# Side-chain swaps in a nanobody against a HicA toxin

The target is the type II toxin-antitoxin system HicA family toxin from Pelistega suis.

Target sequence: MSTIEKLYERLRKIPPPKDFKFEQLITLLTHFGCSLHEQRGGSSHKYFIFNSSRYGIVRLDMAKPHPSSNLKPYQIKAALLFINKYGII

Starting nanobody: QVKLEESGGGSVQAGGSLRLSCAASGHISSFRAMGWFRQVPGKEREGVARIDLSSGFRWYADSVRDRFTISQDNAKNTVYLQMNSLKLEDTAIYYCTLQSRFGSLFPDEVDVWGQGTQVTVSS

Computed backbone of the complex, before any changes:
């Protein structure tokens, strides 16, 4: 099982993992064809862009969690909803 | 110019197995994903299984996971779909596909379609 397969299966776990890092989400979504962007040079507010052939440009807004980089449960749910709604995988 | 040639389709009783093959003619190094869609008449084509050609990541539709296995043979530019424990609802035309982007499961993202092979499951 590839590293990307392991990340995706962890993201989908029930209950959601408490130690899924924001950087791991970047790795996963970038592999699936998303790009990461920042507002105004280094703010904690990020967004992922996907160019869906069916829906056009779509985005997922997300703040990098602090002080740890662990995603909160609602962020994991938002990422999964984004993936499912736009057929990103 | 890449062409996809499917084989292995046919009729089988429920609970049986089939193995589909898809050979690509030409260079596929510019593509990210190779896989299978299926279509029941009157419905949109739906993704069945897909493999990322660079990372080996494999995706399966929930309706087929644990029963179907996608694999690739790099030496032959070929992917296989092993279909076990076949059900009546697996009856469809199965299409081999190539995609230049990995992260989309919609048919709109497919760059190359095979001609399709019929799989018929009977009781």
């Amino acid at each position: 099982m590839s590293t990307i397969e392991k990340l995706y299966e962890r993201l989908r776990k029930i209950p959601p993992p408490k130690d899924f890092k924001f950087e791991q989400l970047i790795t996963l979504l970038t592999h699936f064809g998303c790009s990461l962007h920042e507002q105004r040079g280094g703010s904690s507010h990020k967004y992922f862009i996907f160019n869906s052939s069916r829906y056009g440009i779509v985005r997922l807004d997300m703040a990098k969690p602090h002080p740890s980089s662990n995603l909160k449960p609602y962020q994991i749910k938002a990422a999964l909803l984004f993936i499912n709604k736009y057929g990103i995988i | 110019q890449v062409k996809l040639e499917e084989s292995g389709g046919g009729s089988v009783q429920a609970g049986g197995s089939l193995r589909l093959s898809c050979a690509a003619s030409g260079h596929i190094s510019s593509f990210r994903a190779m896989g299978w869609f299926r279509q029941v008449p009157g419905k949109e084509r739906e993704g069945v299984a897909r493999i990322d050609l660079s990372s080996g990541f494999r995706w399966y539709a929930d309706s087929v996971r644990d029963r179907f296995t996608i694999s690739q043979d790099n030496a032959k530019n070929t992917v296989y779909l092993q279909m076990n424990s076949l059900k009546l609802e697996d009856t469809a035309i199965y299409y081999c596909t190539l995609q230049s982007r990995f992260g989309s499961l919609f048919p709109d993202e497919v760059d190359v379609w095979g001609q399709g092979t019929q799989v018929t499951v009977s009781s």

All structures and binding outcomes here are a model's predictions, not measurements.

## Design 1: F102P

In the nanobody's CDR3 loop, Phe102 rests against the target's helical residues His31 and Phe32. With proline in its place, the modelled interface improves, and this design replaces the starting sequence as the reference for comparison.

Pro102 lies against target Phe32 and Gly33, while binder Asp108 gains packing with target Arg54. Proline's compact ring restricts the backbone and may hold the loop in a suitable shape.

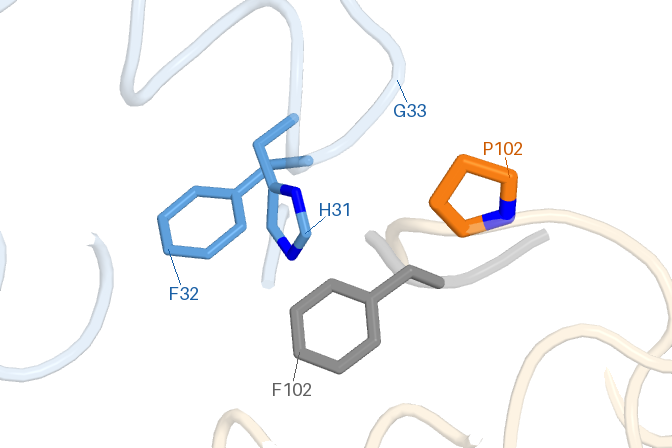
F102P beside target His31, Phe32 and Gly33, with the old side chain gray, the new one orange and target residues blue. Only one of the repeated predictions is pictured each time, with dashes for its possible hydrogen bonds; the text counts only contacts that most of the models share.

## Design 2: F106D

Phe106 in CDR3 covers target Arg54, Tyr55, Tyr86 and Gly87. Aspartate makes the nanobody far less likely to bind, by the model, and the reference stands.

No reliable binding arrangement emerges. A carboxylate could in principle pair with the arginine, but it probably cannot replace a nonpolar ring against two tyrosines.

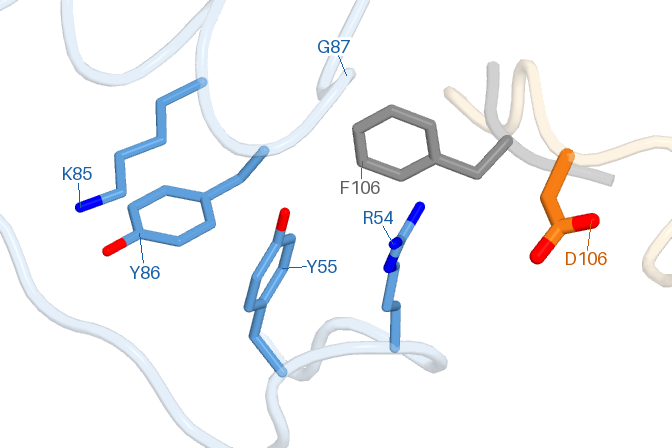
F106D with target Arg54, Tyr55, Tyr86 and Gly87.

## Design 3: R58T

Arg58 in CDR2 holds target Glu5 through a salt bridge and a backbone hydrogen bond. Predicted affinity falls with threonine, so arginine stays.

Thr58 still hydrogen-bonds to Glu5, but the salt bridge disappears, as does the bond from binder Ser55 to target His31. A neutral partner seems to suit this glutamate less well than a positive one.

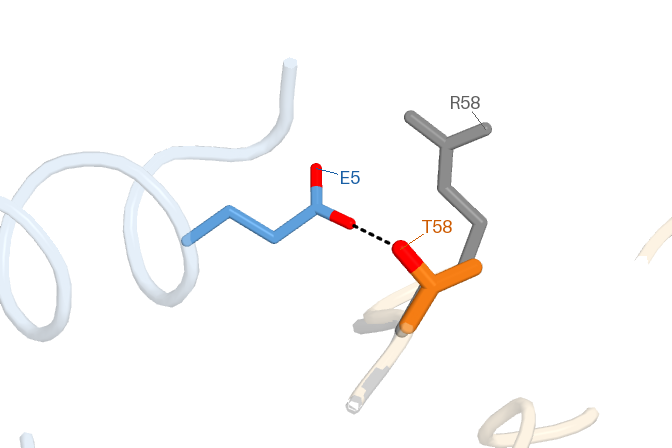
R58T beside target Glu5.

## Design 4: S104D+P107A

In CDR3, Ser104 only grazes target Phe50, Tyr86, Gly87 and Ile89, and Pro107 brushes target Arg54. The paired swaps are predicted to be harmful, and neither is kept.

Asp104 meets target Phe50 and hydrogen-bonds to target Ser53, while Ala107 finds no lasting partner. Binder Glu109 loses its own bonds to Ser53, and binder Asp108 its packing with Arg54. The new contacts may merely displace old ones, although this design cannot separate the two swaps.

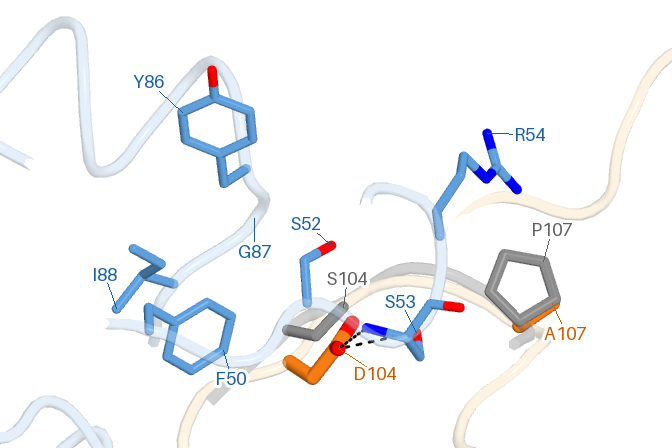
S104D+P107A with target Phe50, Ser53, Arg54 and Gly87.

## Design 5: R50V

The binder's Arg50, in CDR2, hydrogen-bonds to the backbone of target Ile89. With valine, the modelled interface deteriorates sharply, and the swap is dropped.

The model cannot place the nanobody with confidence. Valine's short side chain has no hydrogen-bond donor, which suggests that arginine's polar reach matters.

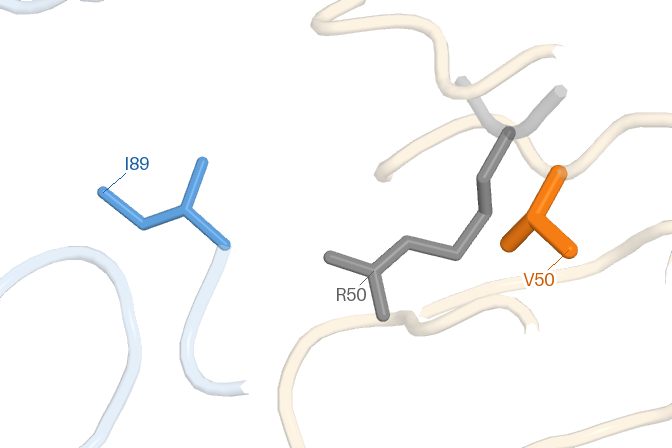
R50V beside target Ile89.

## Design 6: R50I+F57Y

Isoleucine replaces binder Arg50, the partner of the target's Ile89 backbone. Tyrosine replaces CDR2's Phe57, which nestles among target Ile4, Glu5, Tyr8, Phe32 and Ile89. Predicted affinity falls steeply, leaving the reference unchanged.

There is no dependable complex to inspect. Given R50V, losing arginine could be enough to explain this, so the effect of tyrosine's added hydroxyl remains unknown.

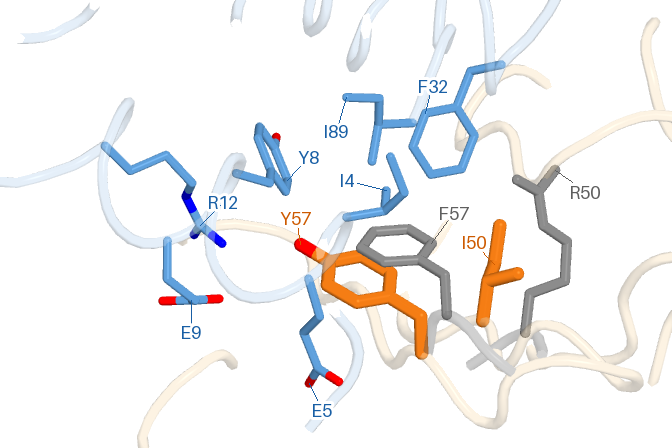
R50I+F57Y with target Ile4, Glu5, Tyr8, Phe32 and Ile89.

## Design 7: W59M+E109H

Trp59 in CDR2 leans on target Ile89, and Glu109 in CDR3 hydrogen-bonds to the side chain and backbone of target Ser53. By the model, the design with methionine and histidine is much less likely to bind, and it is set aside.

Its placement on the target is uncertain. Losing the broad indole ring, the hydrogen-bonding carboxylate, or both could be responsible.

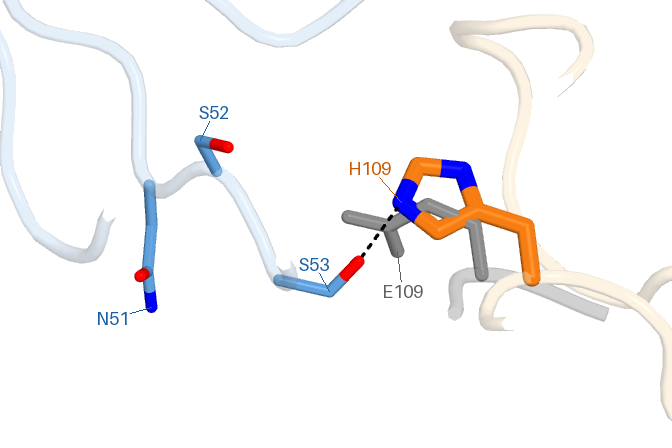
E109H near target Asn51, Ser52 and Ser53.

## Design 8: G103F

Gly103 in CDR3 makes backbone-to-backbone hydrogen bonds with target Phe32 and Ile89. Phenylalanine here is predicted to be harmful, and glycine remains.

The new ring contacts target His31 and Phe32. However, binder Arg32 and Ser55 lose their hydrogen bonds to that histidine, and binder Pro102 comes away from target Phe32. The added bulk probably crowds out its neighbors.

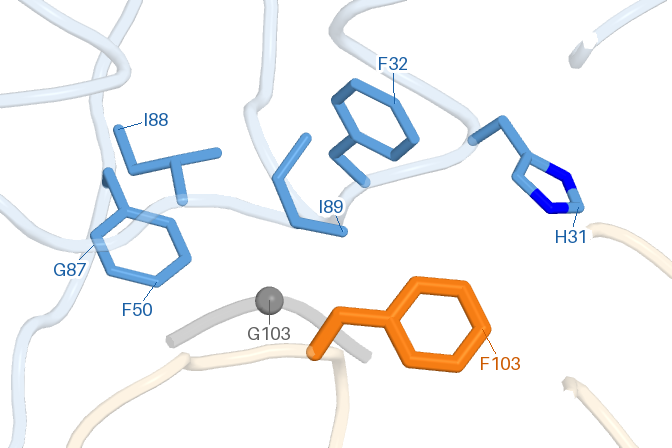
G103F with target His31, Phe32 and Ile89.

## Design 9: F106L

Leucine replaces binder Phe106 on the patch formed by target Arg54, Tyr55, Tyr86 and Gly87. The swap is predicted to be harmless but brings no clear gain, so the reference keeps phenylalanine.

Leu106 retains packing with only Arg54 and Tyr55. Set beside the aspartate result, this suggests that nonpolar bulk matters more here than aromaticity.

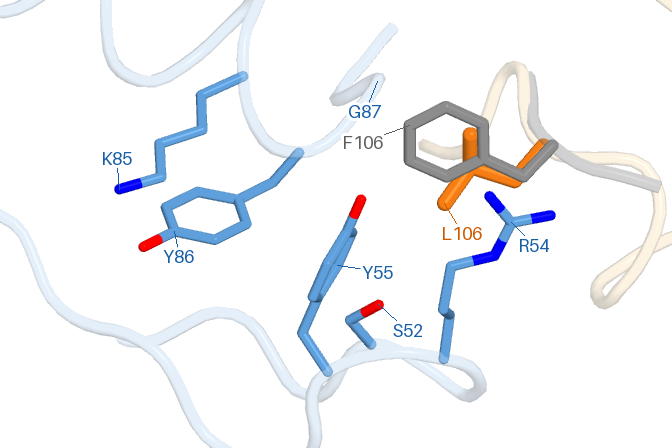
F106L with target Arg54, Tyr55, Tyr86 and Gly87.

## Design 10: P107A

Binder Pro107, in light contact with target Arg54, now becomes alanine on its own. The modelled interface deteriorates, and proline is retained.

Ala107 has no stable target contact, and Arg54 loses both its salt bridge to framework Glu44 and its packing with binder Asp108. Proline probably shapes the loop around this arginine. Its removal could also account for the outcome of S104D+P107A.

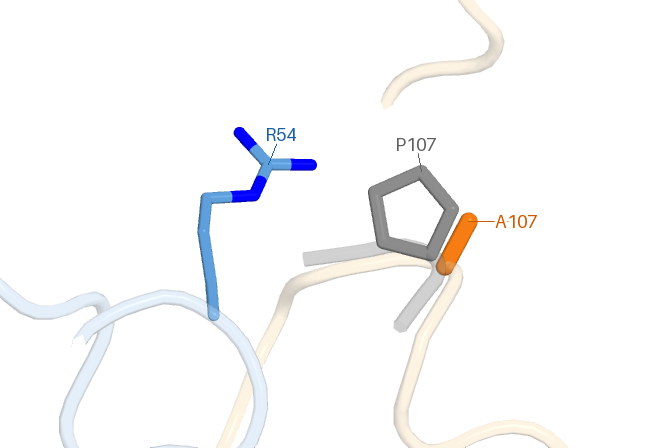
P107A beside target Arg54.

## Design 11: S55D+D108E

Ser55 in CDR2 touches and hydrogen-bonds to target His31, while Asp108 in CDR3 lies against target Arg54 in a salt bridge. Predicted affinity rises with the two swaps, and both enter the reference.

Asp55 keeps the hydrogen bond and Glu108 the salt bridge. Binder Arg101 trades its bond to target Asn51 for packing with target Phe50. Hydrogen bonds from binder Arg32 to target His31 and from binder Gly103 to target Phe32 are lost. Aspartate may partner the histidine better, or glutamate's length may ease the salt bridge, but neither swap can be credited alone.

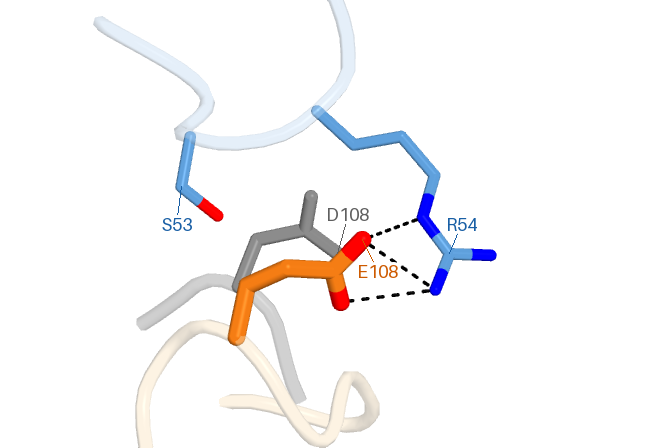
D108E near target Ser53 and Arg54.

## Design 12: F57N

Binder Phe57 sits among target Ile4, Glu5, Tyr8, Phe32 and Ile89. Asparagine is predicted to be very harmful and is not adopted.

The model settles on no convincing complex. A small polar amide is probably a poor match for this largely hydrophobic pocket.

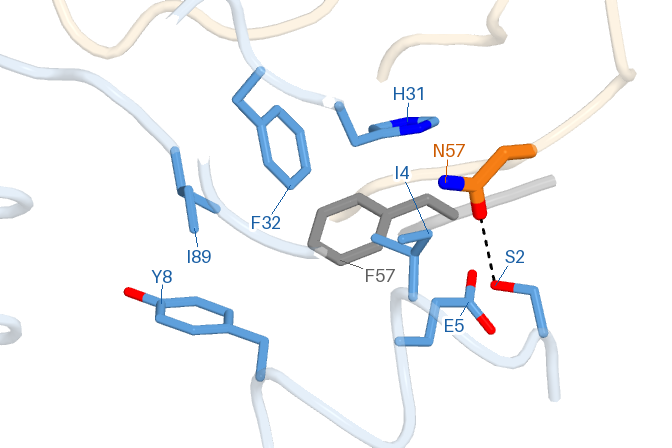
F57N with target Ile4, Glu5, Tyr8, Phe32 and Ile89.

## Design 13: G103R

In the current reference, binder Gly103 only skims target Phe32, Gly87, Ile88 and Ile89. Arginine makes binding less likely, by the model, so glycine stays.

Arg103 lies against target Phe50 and Ile88, and binder Trp59 gains a bond to the Ile89 backbone, but binder Arg101 loses its contact with Phe50. Both bulky replacements at position 103 displace a neighbor's contacts, suggesting a need for glycine's small size or backbone freedom.

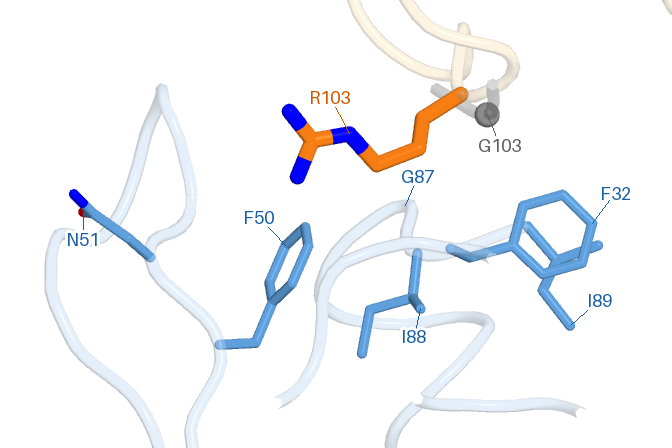
G103R with target Phe50, Ile88 and Ile89.

## Design 14: F106N

Binder Phe106, spanning target Arg54, Tyr55, Tyr86 and Gly87, becomes asparagine. The modelled interface deteriorates greatly, and the reference holds.

Asn106 packs against Arg54 alone, and new hydrogen bonds from binder Trp59, Arg101 and Glu109 do not compensate. Since leucine is tolerated while aspartate and neutral asparagine are not, lost hydrophobic contact is the likely cause.

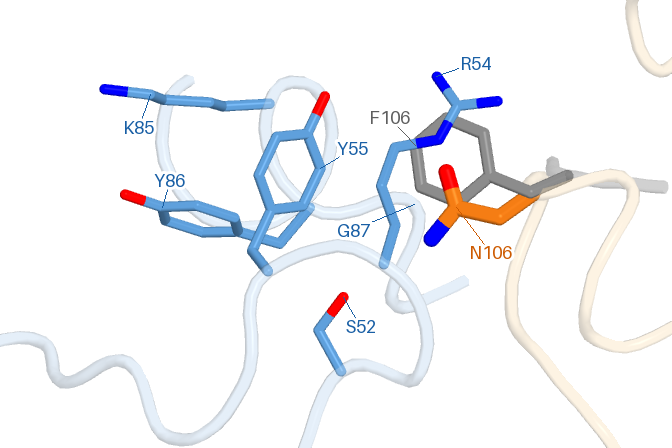
F106N with target Arg54, Tyr55, Tyr86 and Gly87.

## Design 15: F57I

Isoleucine takes the place of binder Phe57 among target Ile4, Glu5, Tyr8, Phe32 and Ile89. Predicted affinity falls a long way, and the swap is discarded.

Ile57 reaches only Ile4 and Glu5. Binder Trp59 and Arg101 gain hydrogen bonds, although Arg101 leaves target Phe50. Hydrophobicity alone seems insufficient in this pocket, which probably needs the ring's length and flat face.

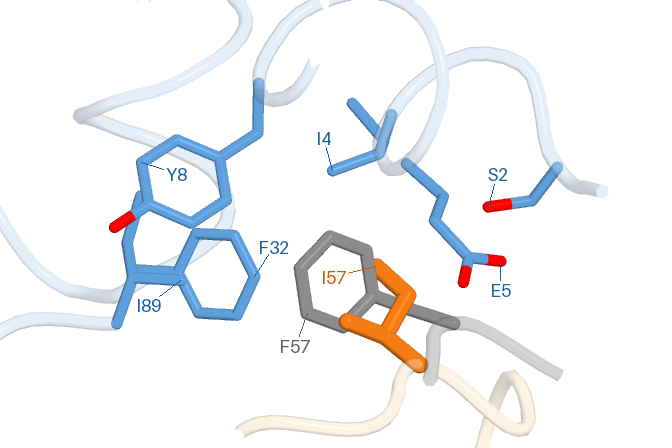
F57I with target Ile4, Glu5, Tyr8, Phe32 and Ile89.

## Design 16: L105S

Leu105 in CDR3 rests on target Gly87. Serine is predicted to be helpful, and this design becomes the reference.

Ser105 hardly reaches Gly87, while binder Arg101 regains its bond to the backbone of target Asn51 and gives up target Phe50. These contacts do not clearly explain the gain.

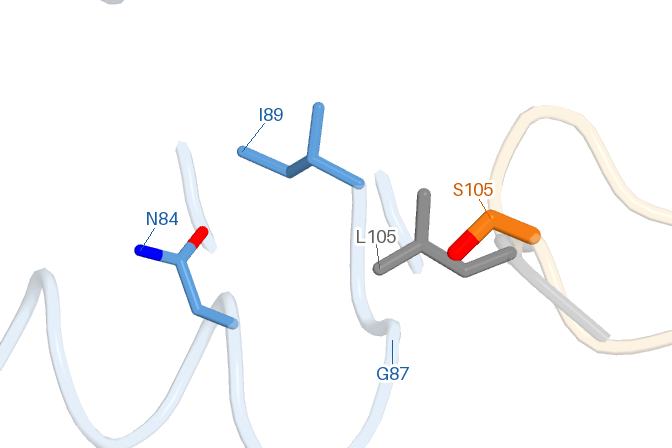
L105S near target Asn84, Gly87 and Ile89.

## The resulting nanobody

The best design overall carries S55D+F102P+L105S+D108E. By the model it is far more likely to bind than the starting nanobody, although confidence in its interface is moderate.

Final sequence: QVKLEESGGGSVQAGGSLRLSCAASGHISSFRAMGWFRQVPGKEREGVARIDLSDGFRWYADSVRDRFTISQDNAKNTVYLQMNSLKLEDTAIYYCTLQSRPGSSFPEEVDVWGQGTQVTVSS

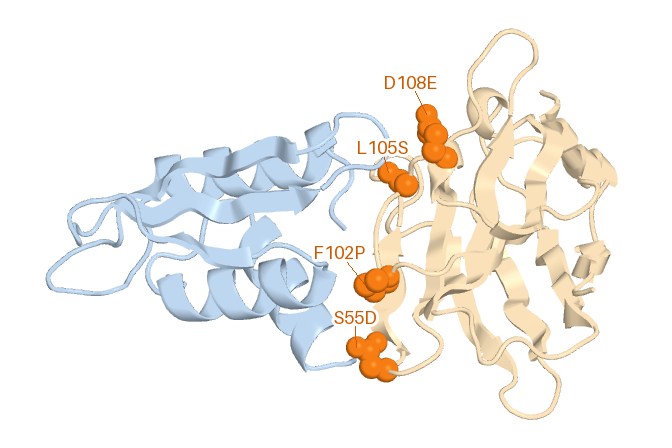
The whole final complex, with the target pale blue, the binder pale orange and side chains that differ from the start as orange spheres.

## What this target wants from a binder

The predictions favor two hydrophobic anchors on the binder. Position 57 does best with phenylalanine, reaching from target Ile4 to Tyr8, Phe32 and Ile89. Position 106 accepts phenylalanine or leucine against target Arg54 and Tyr55.

Around these anchors, they favor binder Arg50, seen bonding to the target's Ile89 backbone, and binder Arg58, paired with target Glu5. Binder Asp55 and Glu108, facing target His31 and Arg54, are supported only as a pair, as is keeping binder Trp59 and Glu109. The framework's Glu44, Asp62 and Arg65 form salt bridges with target Arg54, Arg12 and Glu9 respectively, but no swap tests them.

In CDR3, the model prefers proline at 102 and 107, glycine at 103 and serine over leucine at 105, possibly for the loop shape they allow. It disfavors small polar residues at either anchor, isoleucine at 57, loss of arginine at 50 or 58, and bulk at 103, even where that bulk makes new contacts.